# Substitutions in a nanobody against an anti-sigma factor antagonist

The target is an anti-sigma factor antagonist from Acanthopleuribacteraceae.

Target sequence, possibly a single domain: MTVKCDTLDNLTVIRVAGRLDSVTCSELEDKTLRTIGAGQHNLILDLSEVPFISSAGLRVILIATKKVHGQGKLVLCGLKAQVREIIEMAGFHNIIKVYDDLEGAKAVFG

Starting nanobody, numbered sequentially: EVQLQASGGGLVQPGGSLRLSCAASGILSGLLSMSWYRQAPGKQREVVATIRMLGYTNYQDSVEGRFTISRDMAKNTVYLQMNSLKPEDTAVYFCNAVISRDRLRQYWGQGTQVTVSS

A model of the two together, with the target as the first chain:
């Protein structure tokens, strides 16, 4: 699993490649918390190269979403079919906006 | 490794109420949702109500306002409160759990019969 982070102005795009499970999710958790701790509260989490997410991975996303609430927002983009299904089964679509691709997600911020 | 035990079915008159219980046991880490399904004779199994990891609930249109799904986190048990029962609610009711750990898996309990009849 790899995590790449690009910040432009007040928007940070975090790109994840590989599985998000209990073994791999700590790297994403560290990146999101450091990004938020540095003052960035507008986040796009690009999951277009993520084939699977476990409940542990979902919890990392939930924590980041809660930490930016009231100051900015976290959105998702690029969900593969199984990841979209998992996110919907968990109920995350009720609290996190999801976009088809990165460009659609960026448009929401500006 | 996940076991679901559904109970609480029975015979009830139209307008009556029943409460179904689904007790989950085994390795429950990774639980995303629990649902009630039902299957009437000669029909396909259909989802009735779902409660999700984050607590959001969804209902089939025909039962919304009459049925309430809830959970007791301490007992790992999900309930279906069925009020204002109609003959059309007659079916075998099944509990389902969806878990995401190393892969996405579903588990099914044994059915419990609900019969709504005069």

Every structure and binding effect here is computed rather than measured.

## 1. L54G

In the nanobody's CDR2, L54 rests against target L62, F92 and I95, and its backbone hydrogen-bonds to that of A90. What does L54G do?

The mutant is predicted to bind far worse than the starting baseline and cannot be placed reliably. Glycine probably leaves this hydrophobic patch uncovered and loosens the loop.

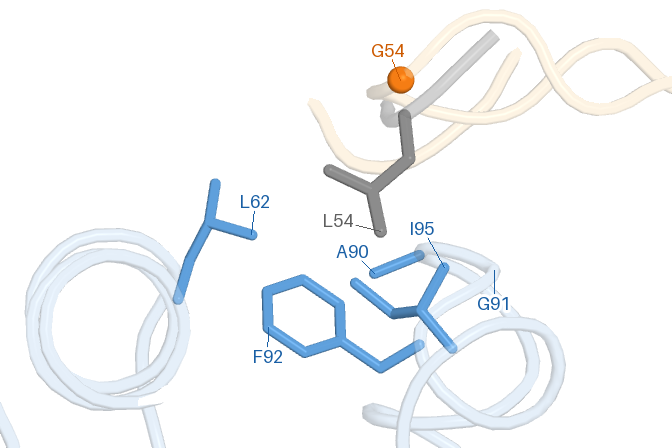
L54G overlaid on the baseline pose, with the old residue gray, the new one orange and target L62, A90, G91, F92 and I95 blue. These views use one predicted model apiece and draw its polar contacts as dashes; the text follows the consensus of the predictions, so the two can differ.

## 2. Y56K, S100T, L104M

Binder Y56 contacts target G91, N94 and I95; binder S100 hydrogen-bonds to target I53 and S55; binder L104 covers target I86 and M89. How do Y56K, S100T and L104M fare together?

They rank far lower than the baseline, with no dependable model of the complex. Losing the aromatic ring may matter, but no substitution can be singled out.

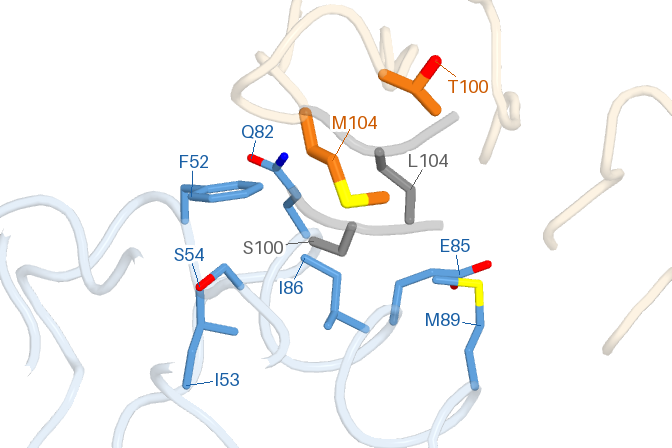
L104M and S100T beside target F52, I53, I86 and M89.

## 3. S100D

In CDR3, S100 bonds to the target backbone at I53 through its hydroxyl and at S55 through its own backbone. What follows from S100D?

Predicted binding is much weaker, and the binding mode is uncertain. A carboxylate cannot donate a hydrogen bond as serine does, and may be costly to bury here.

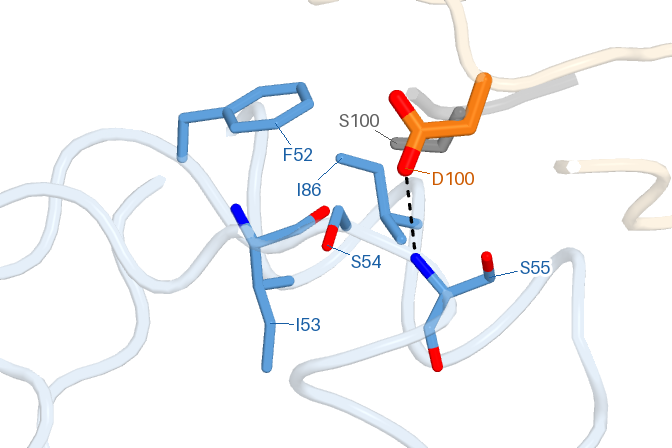
S100D with target F52, I53, S54, S55 and I86.

## 4. S33Y

S33 of CDR1 only grazes target M89. How does S33Y compare with the baseline?

It is predicted to be strongly deleterious. No trustworthy pose emerges, perhaps because tyrosine is too large for the space beside the methionine.

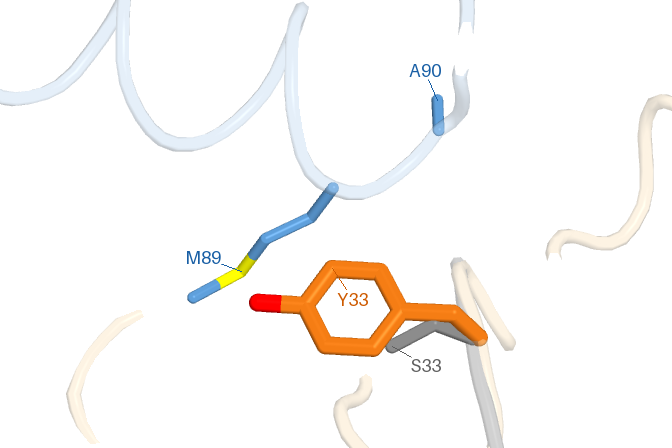
S33Y superimposed on the baseline pose near target M89 and A90.

## 5. L104E

L104 of CDR3 lies against target I86 and M89. What is the effect of L104E?

The predicted effect is strongly negative, leaving the nanobody's position unresolved. Glutamate likely suits this nonpolar surface poorly and may be repelled by nearby target E85.

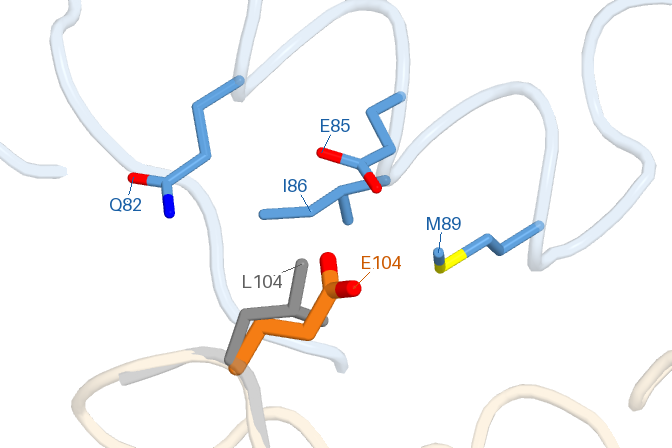
L104E laid over the baseline pose, with target Q82, E85, I86 and M89.

## 6. G30P, L54I, L104F

G30 of CDR1 brushes target S55, while binder L54 and L104 cover the target patches around F92 and I86, respectively. What happens with G30P, L54I and L104F?

This mutant ranks far lower and yields no reliable complex. Proline could distort CDR1, or either reshaped hydrophobic side chain could fit badly; these effects cannot be separated.

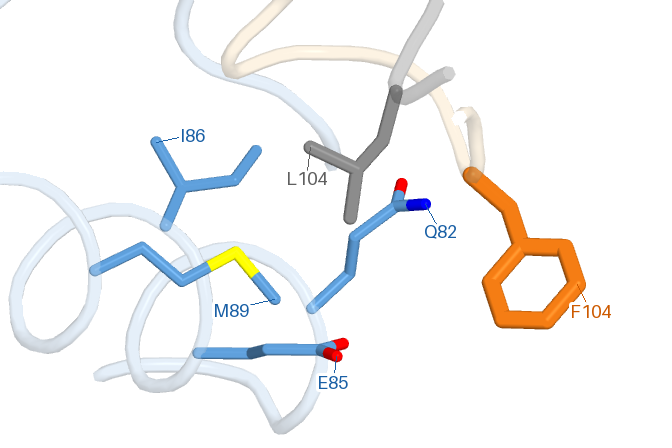
L104F overlaid on the baseline pose beside target Q82, E85, I86 and M89.

## 7. R103K

R103 of CDR3 has only marginal contact with target F52. Does R103K matter?

It is predicted to be neutral, so the starting design remains the baseline. Lysine keeps both the charge and the glancing contact, which probably explains why.

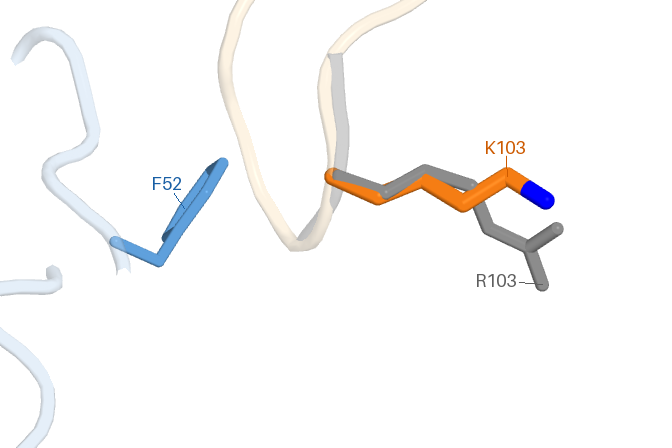
R103K next to target F52.

## 8. S100Y

Binder S100 sits along the target backbone at I53 and S55. Where does S100Y rank?

It ranks far lower than the baseline, without a convincing pose. There is probably too little room for a ring so close to the target's main chain.

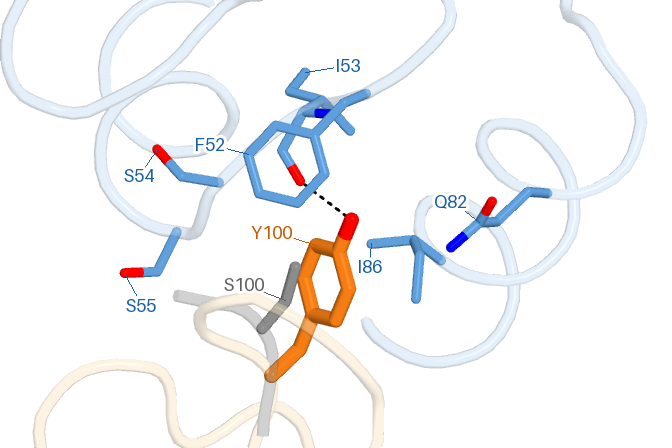
S100Y among target F52, I53, S54, S55, Q82 and I86.

## 9. R52K

R52 of CDR2 hydrogen-bonds to the backbone of target E88 and M89 and lies across M89, A90 and G91. What does R52K bring?

The mutant is predicted to bind better and becomes the baseline. Lysine keeps the packing and the E88 bond but drops the M89 bond, and binder L32 loses its packing against target S55. The contacts do not explain the gain, though the slimmer cation may fit more easily.

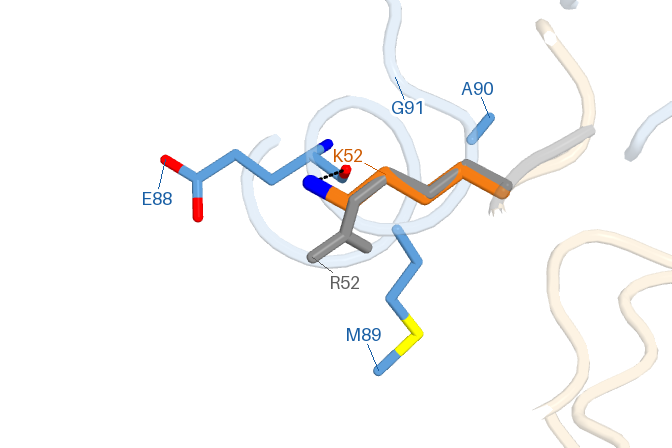
R52K with target E88, M89, A90 and G91.

## 10. S100V

The hydroxyl of binder S100 still bonds to target I53. With K52 in place, how does S100V fare?

Predicted binding is about the same, and serine stays. Valine gives up that bond but contacts target F52 and adds backbone bonding to S55, while binder L104 slips off target I86. These changes may cancel, suggesting that a compact, uncharged residue can manage without the hydroxyl.

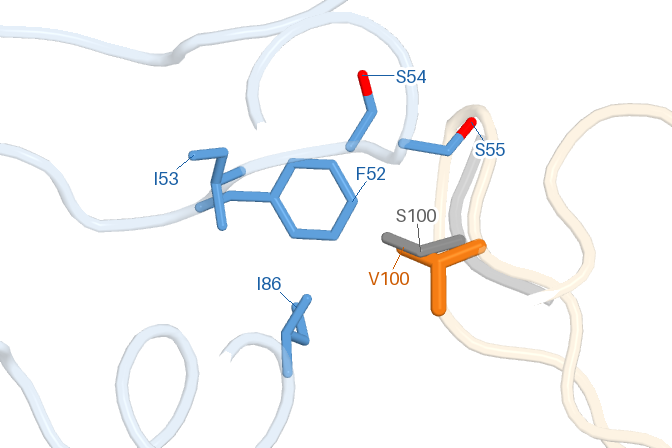
S100V beside target F52, I53, S54, S55 and I86.

## 11. S33A

Binder S33 scarcely reaches target M89. What does S33A change?

The predicted effect is neutral, and the baseline stands. Alanine makes equally faint contact, so the serine hydroxyl seems to contribute little.

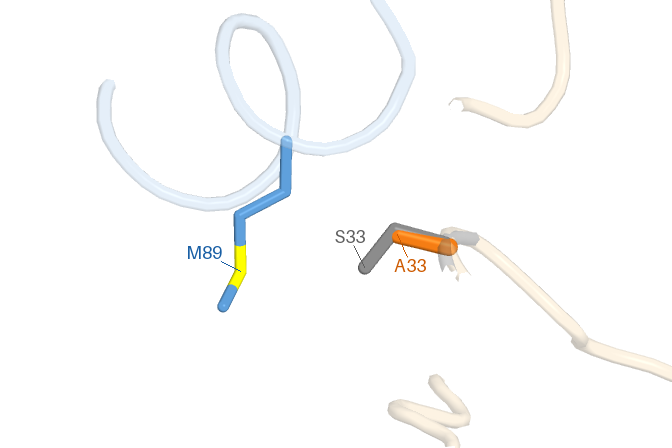
S33A near target M89.

## 12. L104R

Binder L104 continues to cover target I86 and M89. What results from L104R?

Predicted binding is much weaker, with no credible placement on the target. Since glutamate also fares poorly, losing the hydrophobic fit probably matters more than the sign of the charge.

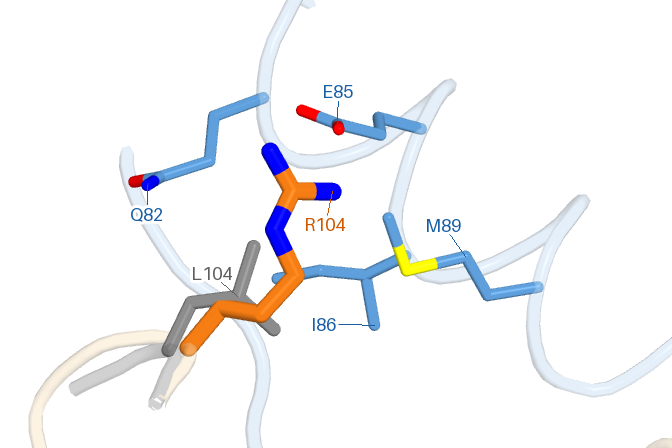
L104R superimposed on the baseline pose, with target Q82, E85, I86 and M89.

## 13. L104K

What if the same binder leucine, against target I86 and M89, undergoes L104K?

This mutant is predicted to bind worse than the baseline. Lysine forms a salt bridge with target E85 and keeps M89 but loses I86. In the binder, S100 gains a backbone bond to target S55, while L32 and V98 no longer press against target M89. The new polar contacts apparently cannot repay the lost packing.

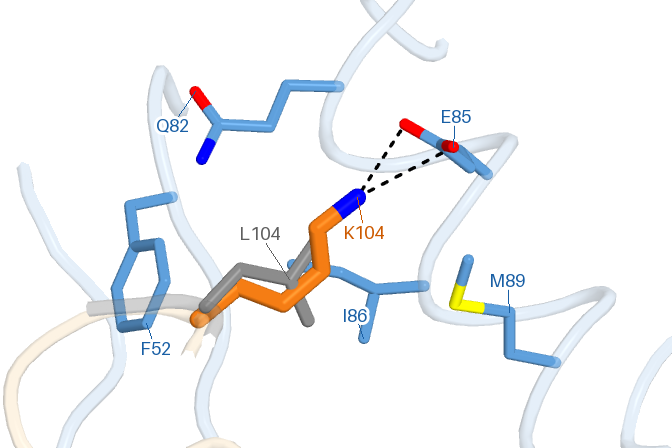
L104K among target F52, Q82, E85, I86 and M89.

## 14. Y56F, R101N, D102E

Y56 of CDR2 rests on target G91, N94 and I95. In CDR3, R101 skims target R19, D21, F52 and S54, and the backbone of binder D102 bonds to target R19. How do Y56F, R101N and D102E perform together?

The combination is predicted to be beneficial, and all three enter the baseline. F56 and E102 preserve their predecessors' contacts, while N101 adds only a faint touch on target S55. The contacts offer no clear explanation, and no single substitution can take the credit.

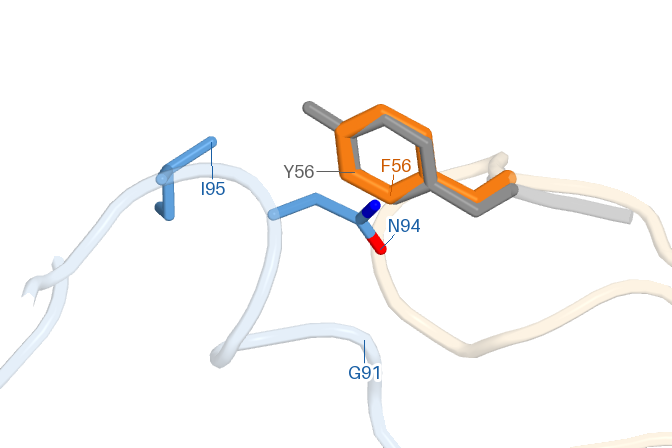
Y56F with target G91, N94 and I95.

## 15. S33L

Binder S33 remains at the fringe of target M89. What is the outcome of S33L?

The mutant ranks higher and is carried forward. Leucine now nestles against M89. It seems long enough to fill space that serine and alanine leave open, without the rigid bulk of tyrosine.

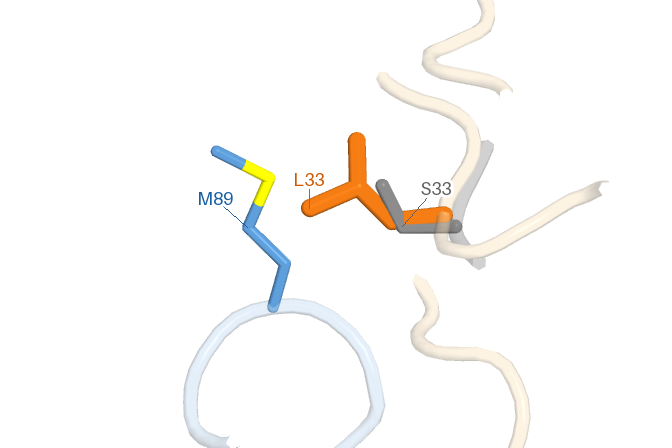
S33L beside target M89.

## 16. L54Y, S100N, R103I

Binder L54 contacts target L62, G91, F92 and I95; binder S100 bonds to target I53 and S55; binder R103 grazes target F52. What do L54Y, S100N and R103I do?

Their predicted effect is strongly negative, so the baseline holds. Y54 keeps the backbone bond to target A90 and trades packing with G91 for A90. N100 retains serine's bonds and adds one to S55, and I103 stays peripheral.

Elsewhere, binder E102 bonds to target S22 but approaches the like-charged D21. Binder S29 loses a backbone bond to target S55, and binder L32 and L104 come away from target I86. Repulsion and lost packing may explain the drop, but which substitution causes it is unclear.

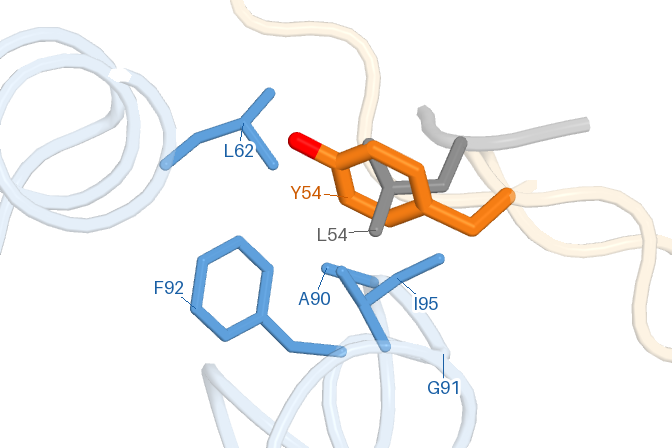
L54Y with target L62, A90, G91, F92 and I95.

## What the target wants

The best design carries S33L, R52K, Y56F, R101N and D102E. It ranks far higher than the start and has a confidently modelled interface.

Final sequence: EVQLQASGGGLVQPGGSLRLSCAASGILSGLLLMSWYRQAPGKQREVVATIKMLGFTNYQDSVEGRFTISRDMAKNTVYLQMNSLKPEDTAVYFCNAVISNERLRQYWGQGTQVTVSS

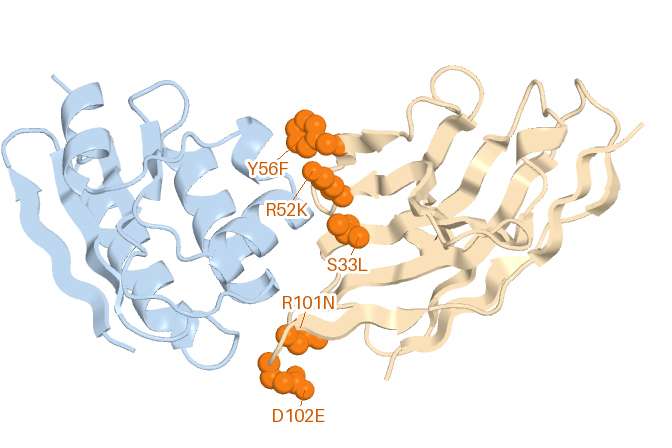
The final complex, with the target pale blue, the binder pale orange and side chains that differ from the start as orange spheres.

The predictions favor well-fitted hydrophobic side chains over the target's helices. Binder L32, L33, V98 and L104 surround target M89, with L32 and L104 also covering target I86. In CDR2, M53 meets target R59 and A90, L54 covers the target patch of L62, F92 and I95, and an aromatic ring at 56 lies over target G91, N94 and I95.

The favored polar contacts rely on backbone atoms. Lysine is preferred to arginine at binder position 52, where it bonds to the main chain of target E88. Position 100 suits a small, uncharged residue, serine or valine, that keeps the backbone pairing with target S55. The backbones of binder S29 and E102 bond to target S55 and R19, respectively.

In the binder, the predictions argue against glycine at 54, tyrosine at 33 or 100, aspartate at 100, and a charge at 104, even one that makes a salt bridge.